# Tuning an antibody against a bacterial transposase family protein

The starting design is an antibody Fv with a heavy chain (HC) and a light chain (LC), each numbered sequentially. Its target is a bacterial transposase family protein, possibly a single domain.

Target: MELNGYRLLLPEGTLDYFDLVDVKESVNEVVFYLEEKNIVPEKYTDQDIESKGFYAPVIVQDFPLRGKKVFLNIRRRRWLLKKHNEYISRNWRMVAEGTRMTQDFASFLKELY

Starting design: VH: EVQLVESGGGLVQPGGSLRLSCAASGFTTSVGLMHWVRQAPGKGLEWVGWIDTITGNTDYADSVKGRFTISADTSKNTAYLQMNSLRAEDTAVYYCARTPGNETYWGQGTLVTVSS VL: DIQMTQSPSSLSASVGDRVTITCRASQDIGYELAWYQQKPGKAPKLLIYSASSLQSGVPSRFSGSGSGTDFTLTISSLQPEDFATYYCQQEFLDLGTFGQGTKVEIK

A model of the two together, with the target as the first chain:
Amino acid sequence: MELNGYRLLLPEGTLDYFDLVDVKESVNEVVFYLEEKNIVPEKYTDQDIESKGFYAPVIVQDFPLRGKKVFLNIRRRRWLLKKHNEYISRNWRMVAEGTRMTQDFASFLKELY
Amino acid sequence: EVQLVESGGGLVQPGGSLRLSCAASGFTTSVGLMHWVRQAPGKGLEWVGWIDTITGNTDYADSVKGRFTISADTSKNTAYLQMNSLRAEDTAVYYCARTPGNETYWGQGTLVTVSS
Amino acid sequence: DIQMTQSPSSLSASVGDRVTITCRASQDIGYELAWYQQKPGKAPKLLIYSASSLQSGVPSRFSGSGSGTDFTLTISSLQPEDFATYYCQQEFLDLGTFGQGTKVEIK
């Protein structure tokens, strides 16, 4: 698995919410591509809801890795609430507030609000 | 100094095609999305689409899907907007914009007029 | 799709006035709301991101507030250079929807 070794380089807690789906490495830069897991936000678990892909990426710069700049390309998931024909997503501010977290993970979550 | 310069705008007949360019310079990273945003005369801003220049991934507004294609040439630090099957409602100033983080940089725009 | 409705569509005010522009989203978008200023013939300029965060280089007379569906841009003391059209933009969906704009004219 060519991605398994890269998982240790992500902020702790990232893989609870996101899948690492690609890594693009160049001479000076590494980009980690993350997609939000299809885990319906708790507020909507009893409703008729369907995953409808992802929002545009949010790009977060992380600490350098052995002289390379590190970026996280993060795609948050959207769901369609069928009853109202309305798109919804996870409230990342509430996730950050409800989670005991490291400073690295807290900083990461703030980029998602 | 960061700079985005659009070019390629002009007058074109309905059903015609036109290719816009957005040349980027002064950025310290190749990471970031390149966006196209348009503004019809006297109207508000309308998002057209984006490209991730590293992966080639794109997405488009429904109003242009199937007619417009965004591409990039990383060796020239340039993004392109290929516009086909142009309609009168595509008349606008077209801006490119780049988001290498939580800041957004804009070009000055190029005018596209679709008229008989 | 998320619709963004700005109010008013235009206003006239005097230098020194407090100006308030509102933006309503058709659904809860949290804090994912930006405000832009655009002067005739110029590209849009980002003023406020994440509902209330002031962009670097933007005068402190500009402020943003709100969350969920209701958002406000305030100019605490209108200056002659603030004559412009103001747009809100939701950052919640991929191809962020802009409001229709509010034109601020100086009396």

All structures and binding outcomes here are computed predictions, not measurements.

The HC's first two binding loops lie across target strands bearing Glu29, Tyr33, Ile59 and Phe71, and reach loop residue Pro57. The LC meets target loop residues Tyr55 and Ala56, along with Arg76, Arg78 and Arg93. Each step modifies the working design, the best so far, and only improvements are carried forward.

## Step 1

Q: HC Asn102 has no steady target contact. How does Asn102Phe alter the interaction?

A: The predicted interaction is essentially unaltered. The ring only grazes target Glu111, perhaps too lightly to matter, while HC Val31 and Leu33 gain contacts with target Val31 and Ile59.

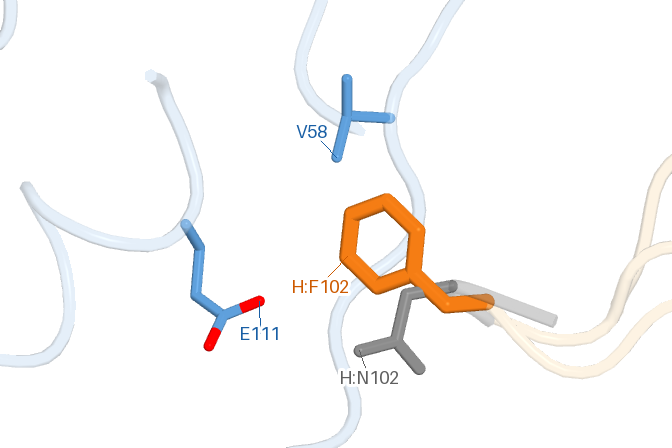
HC Asn102Phe near target Val58 and Glu111, with the old side chain gray, the new one orange and target residues blue. Each close-up shows one of several predicted models, with close polar atoms joined by dashes; the description keeps to bonds found in a majority of the models.

## Step 2

Q: LC Asp94 rests on target Tyr55, hydrogen-bonds to the Tyr55 and Ala56 backbone and forms a salt bridge with Arg78. How does Asp94Asn compare with the working design?

A: It probably matches it. The pose shifts, Asn94 simply lies against target Ala56, and LC Tyr31 reaches target Tyr113. The salt bridge appears dispensable.

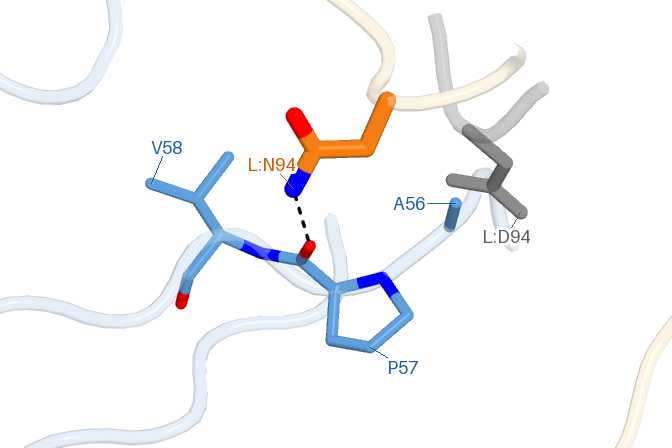
LC Asp94Asn near target Ala56, Pro57 and Val58, with the old binder overlaid on the new pose.

## Step 3

Q: LC Leu93 sits against target Tyr55. How does Leu93Pro change binding?

A: It erodes predicted binding. Proline meets target Ala56 instead, and the pose shifts, adding contacts elsewhere but separating HC Trp50 from target Arg75. Its rigid ring may distort the loop.

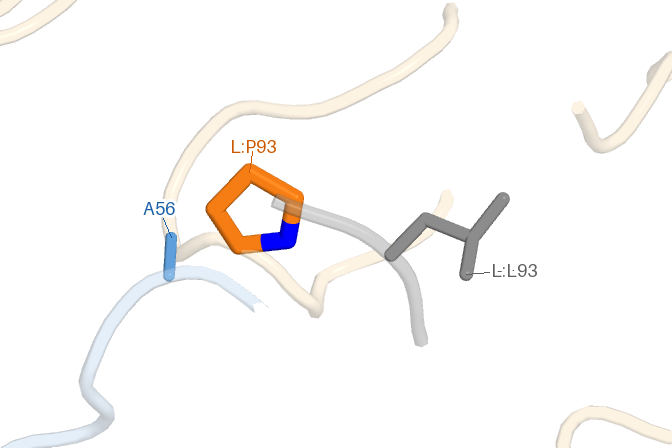
LC Leu93Pro near target Ala56, with the old binder overlaid on the new pose.

## Step 4

Q: HC Leu33 leans on target Pro57. Is Leu33Phe grounds for hope or worry?

A: Worry: binding is predicted to worsen greatly, and no reliable pose emerges. The aromatic ring may be too bulky for this spot.

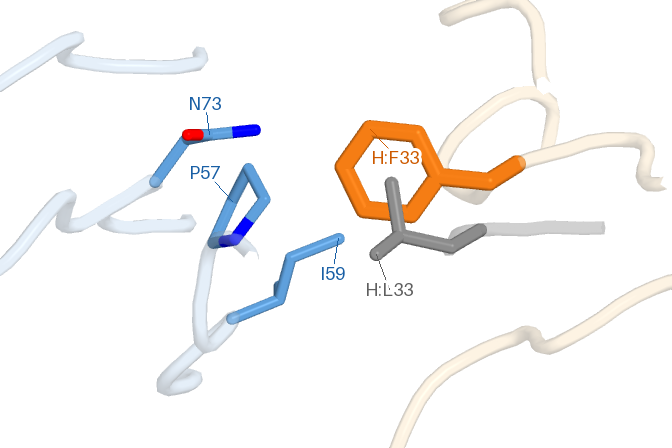
HC Leu33Phe with target Pro57, Ile59 and Asn73.

## Step 5

Q: HC Ser30 hydrogen-bonds to target Glu29, HC Val31 contacts target Ile59 and Phe71, and LC Asp94 holds target Tyr55, Ala56 and Arg78. Would HC Ser30Pro and Val31Pro with LC Asp94Asn bind better or worse?

A: Far worse, by prediction, with no dependable pose. Asp94Asn alone is tolerated, casting suspicion on the prolines. Pro30 lacks both the hydroxyl and the backbone NH that serine can offer Glu29.

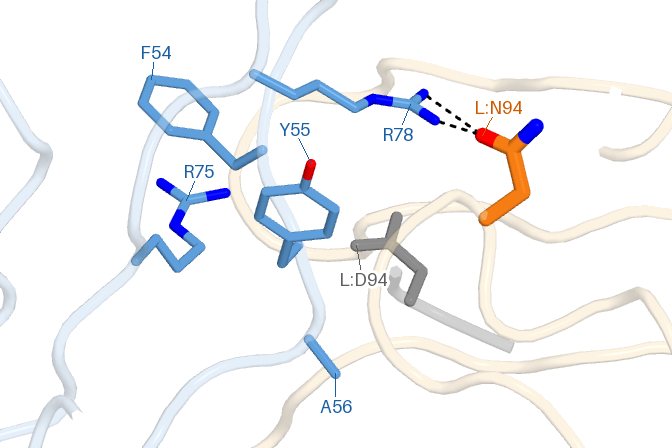
LC Asp94Asn with target Tyr55, Ala56 and Arg78.

## Step 6

Q: HC Gly101 makes no lasting target contact. True or false: Gly101Gln strengthens binding.

A: False; predicted binding is essentially unchanged. Glutamine reaches target Phe71, so there seems to be room but little reward.

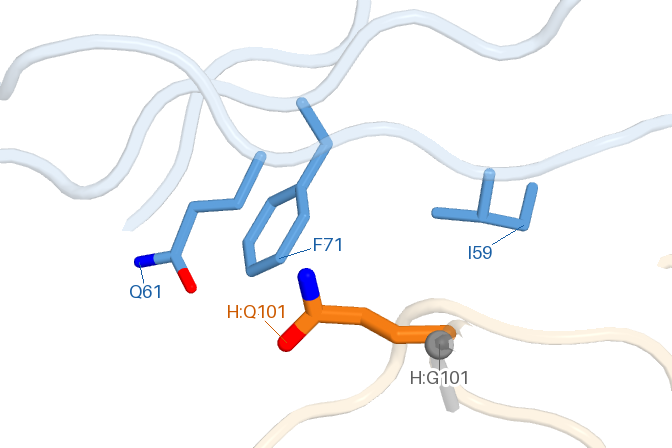
HC Gly101Gln with target Ile59, Gln61 and Phe71.

## Step 7

Q: LC Phe92 touches target Tyr55, Ile88 and Ser89. How does Phe92Val alter the interaction?

A: The modelled interaction stays about level. Valine keeps Tyr55 and adds a backbone hydrogen bond to target Arg76. LC Tyr31 gains target Tyr113, while HC Trp50 loses target Arg75. The large ring seems optional.

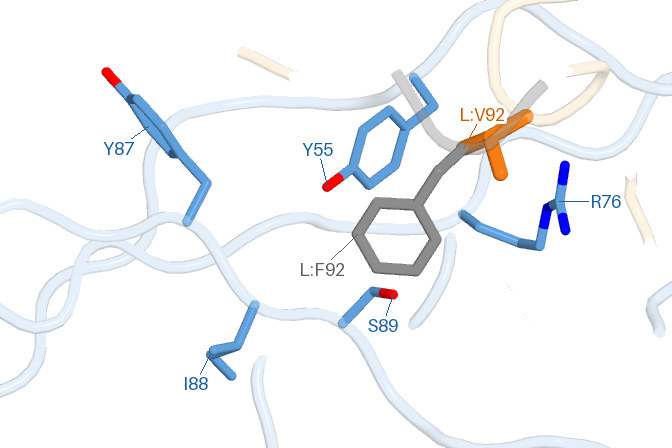
LC Phe92Val with target Tyr55, Arg76, Ile88 and Ser89.

## Step 8

Q: HC Asp52 hydrogen-bonds to target Tyr33, HC Thr55 contacts target Lys24 and Tyr33, and LC Tyr31 lies along target Arg93. How do HC Asp52Ser and Thr55Val with LC Tyr31Arg compare with the working design?

A: They probably underperform it by far, and the model cannot place the binder confidently. Serine may fall short of Tyr33, and arginine may repel Arg93, but neither effect is isolated.

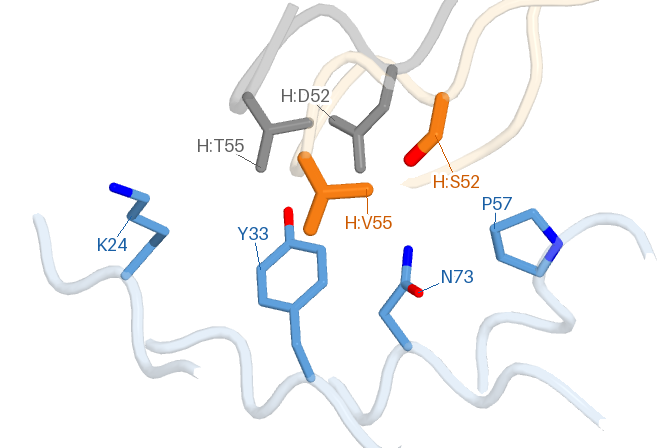
HC Asp52Ser and Thr55Val near target Lys24 and Tyr33, with the variant overlaid on the earlier pose.

## Step 9

Q: HC Ser30 bonds to target Glu29, HC Thr99 brushes target Ile59, and LC Tyr31 meets target Arg93. How do HC Ser30Val and Thr99Lys with LC Tyr31Gly change binding?

A: They sharply erode predicted binding, leaving the pose uncertain. A lost hydroxyl, a charge beside hydrophobic Ile59 and a missing ring could each contribute.

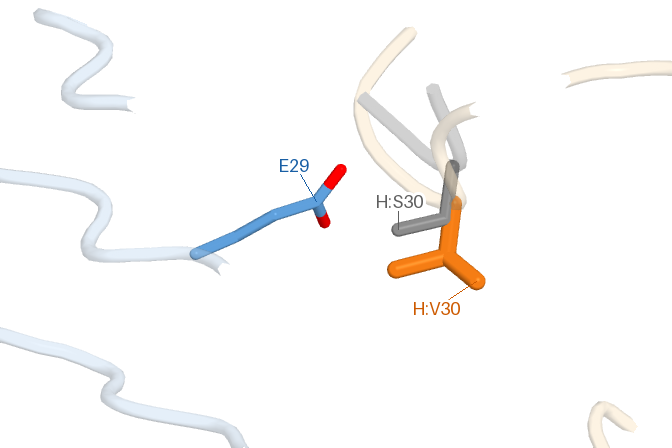
HC Ser30Val with target Glu29.

## Step 10

Q: HC Thr28 skims target Glu29 and Lys69, HC Val31 contacts target Ile59 and Phe71, and LC Gln27 hydrogen-bonds to the target's Tyr87 backbone. Should HC Thr28Tyr and Val31Ile with LC Gln27Trp raise hopes or concerns?

A: Concerns: binding is expected to worsen. Tyr28 makes a backbone bond to Lys69, Ile31 adds target Glu29 and Val31, and Trp27 covers target Glu86 and Tyr87. The extra packing may not repay losing glutamine's bond and the contact between HC Trp50 and target Arg75.

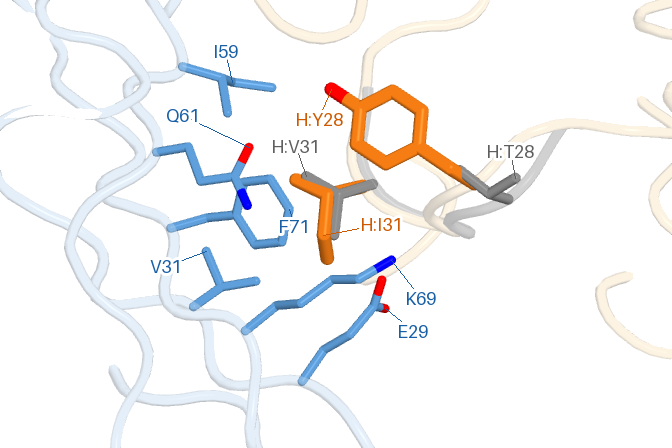
HC Thr28Tyr and Val31Ile with target Glu29, Val31, Ile59, Lys69 and Phe71.

## Step 11

Q: HC Thr28 grazes target Glu29 and Lys69, LC Glu32 forms a salt bridge with target Arg76, and LC Phe92 touches target Tyr55, Ile88 and Ser89. Would HC Thr28Lys with LC Glu32Phe and Phe92Tyr bind better or worse?

A: Much worse, the model predicts, and it finds no convincing pose. Phenylalanine cannot keep the salt bridge, a plausible cause, though the other substitutions may share responsibility.

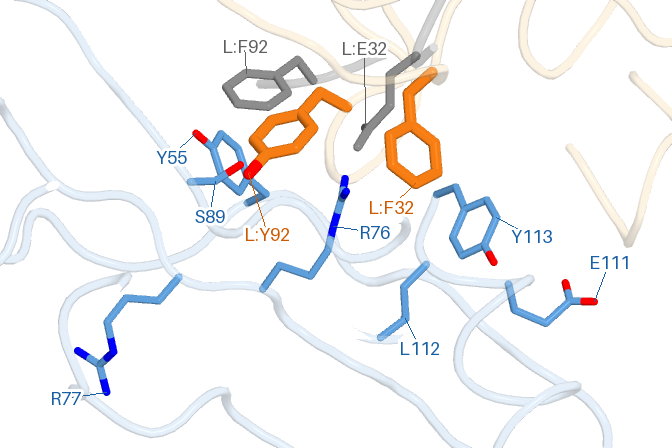
LC Glu32Phe and Phe92Tyr near target Tyr55, Arg76 and Ser89, with the variant overlaid on the earlier pose.

## Step 12

Q: HC Gly32 and LC Glu91 lightly touch target Ile59 and Arg76, respectively, while LC Asp94 holds target Tyr55, Ala56 and Arg78. True or false: HC Gly32Val with LC Glu91Arg and Asp94Tyr strengthens binding.

A: False; predicted binding weakens. Val32 still only brushes Ile59, Arg91 finds no steady partner, and Tyr94 merely rests on Ala56. Removing two acids and adding a base may suit this arginine-rich surface poorly.

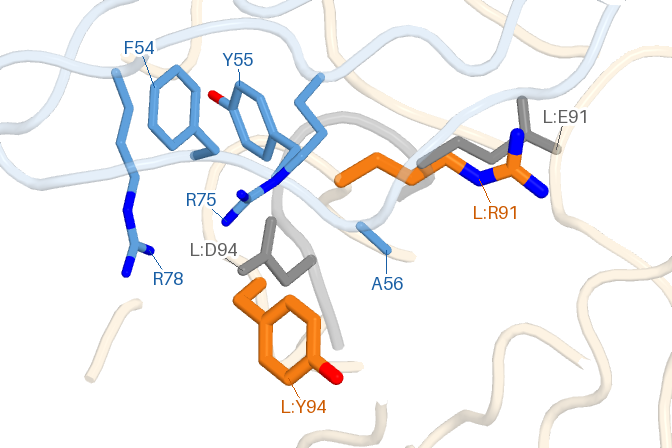
LC Glu91Arg and Asp94Tyr with target Tyr55, Ala56, Arg75 and Arg78.

## Step 13

Q: LC Tyr31 lies along target Arg93. How does Tyr31Asp alter the interaction?

A: The predicted interaction is enhanced, and this becomes the working design. Aspartate forms a salt bridge with Arg93 and a hydrogen bond with target Asn91, so complementary charge apparently serves better than a ring. HC Val31 and Leu33 also gain target Val31 and Ile59.

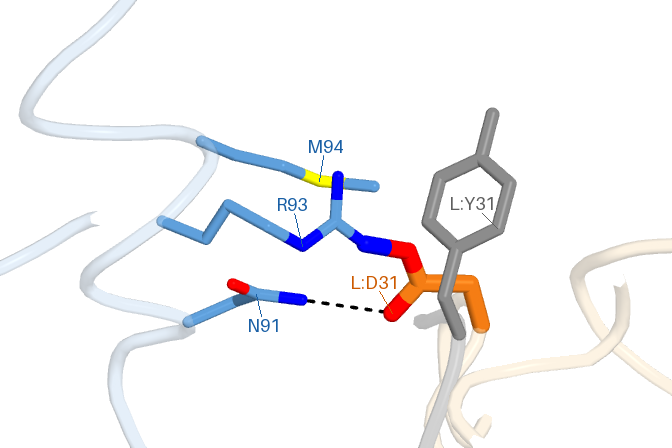
LC Tyr31Asp with target Asn91, Arg93 and Met94.

## Step 14

Q: HC Thr53, Thr99 and Asn102 lack steady target contacts in the working design. How does combining Thr53Leu, Thr99Ser and Asn102Phe compare with it?

A: It probably outperforms the working design, and all three substitutions are kept. Phe102 settles against target Glu111, while Leu53 and Ser99 have no steady target partner. Asn102Phe alone is neutral in the starting design, so the contacts cannot assign the credit.

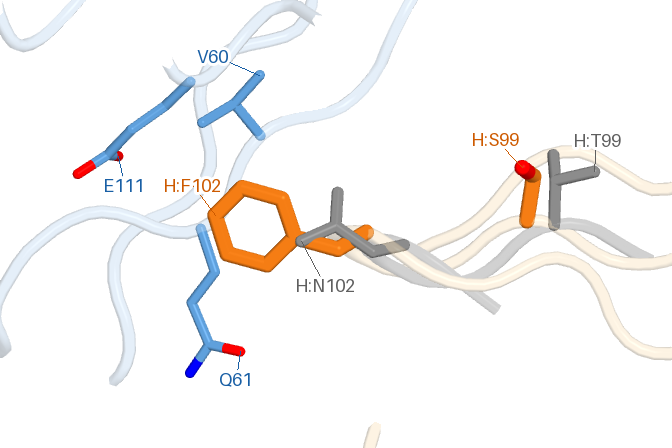
HC Thr99Ser and Asn102Phe with target Val60, Gln61 and Glu111.

## Step 15

Q: HC Leu33 now contacts target Pro57 and Ile59. How does Leu33Ile change binding?

A: It leaves predicted binding about as is, so leucine stays. Isoleucine keeps both contacts, probably because, unlike phenylalanine, it matches leucine's size.

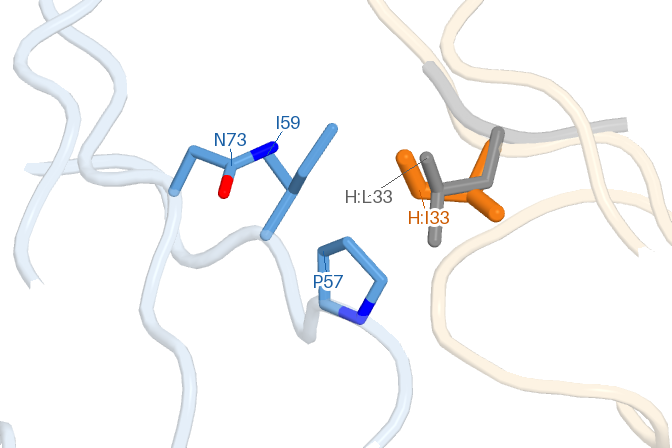
HC Leu33Ile with target Pro57, Ile59 and Asn73.

## Step 16

Q: HC Val31 contacts target Val31, Ile59 and Phe71, LC Asp31 bonds to target Asn91 and Arg93, and LC Asp94 now bonds to the target's Ala56 backbone. Are HC Val31Pro with LC Asp31Asn and Asp94Asn cause for optimism or worry?

A: Worry: predicted binding declines. The pose shifts, Pro31 trades Ile59 for target Glu29, Asn31 only skims target Arg93 and Tyr113, and Asn94 just rests on Ala56. HC Thr29 also loses its bond to Glu29. New LC bonds to target Ala56, Arg76 and Arg78 apparently fail to compensate.

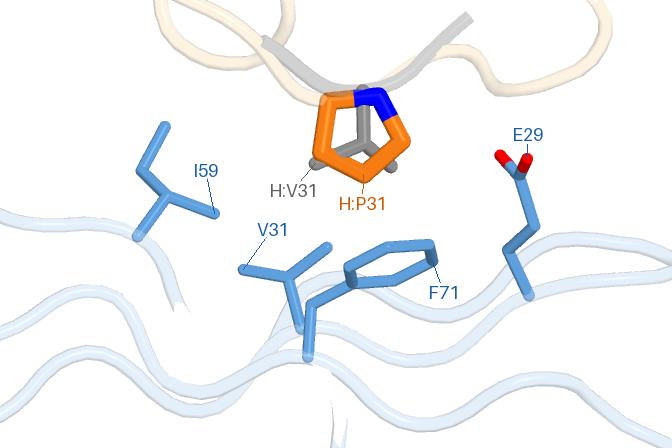
HC Val31Pro with target Glu29, Val31, Ile59 and Phe71.

## The final design

The best design comes from step 14 and carries LC Tyr31Asp with HC Thr53Leu, Thr99Ser and Asn102Phe. It is predicted to bind far better than the start, with moderate confidence in its interface.

Final design: VH: EVQLVESGGGLVQPGGSLRLSCAASGFTTSVGLMHWVRQAPGKGLEWVGWIDLITGNTDYADSVKGRFTISADTSKNTAYLQMNSLRAEDTAVYYCARSPGFETYWGQGTLVTVSS VL: DIQMTQSPSSLSASVGDRVTITCRASQDIGDELAWYQQKPGKAPKLLIYSASSLQSGVPSRFSGSGSGTDFTLTISSLQPEDFATYYCQQEFLDLGTFGQGTKVEIK

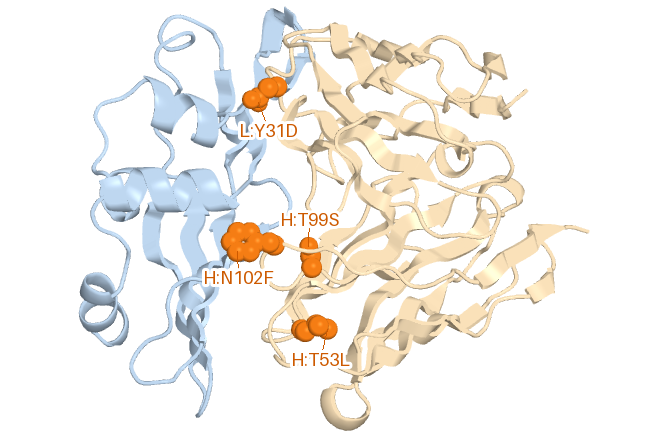
The final complex, with the target pale blue, the binder pale orange and side chains that differ from the start as orange spheres.

## What this target wants

The predictions favor acids at LC 31 and 32, facing target Arg93 and Arg76, with the clearest evidence at 31. They also favor compact hydrophobic side chains at HC 31 and 33 over target Pro57, Ile59 and Phe71, beside HC Trp50 on target Ala56 and Pro57.

The best model retains hydrogen bonds from HC Thr29 and Ser30 to target Glu29, HC Asp52 to target Tyr33, and LC Gln27 to target Tyr87, though none is tested alone. HC Leu53, Ser99 and Phe102 are favored as a set. LC 92 tolerates valine, LC 94 asparagine and HC 101 glutamine.

The predictions argue against phenylalanine at HC 33 and proline at LC 93. Less certainly, since these come only in combinations, they discourage prolines at HC 30 and 31 and added positive charge near the target's arginines.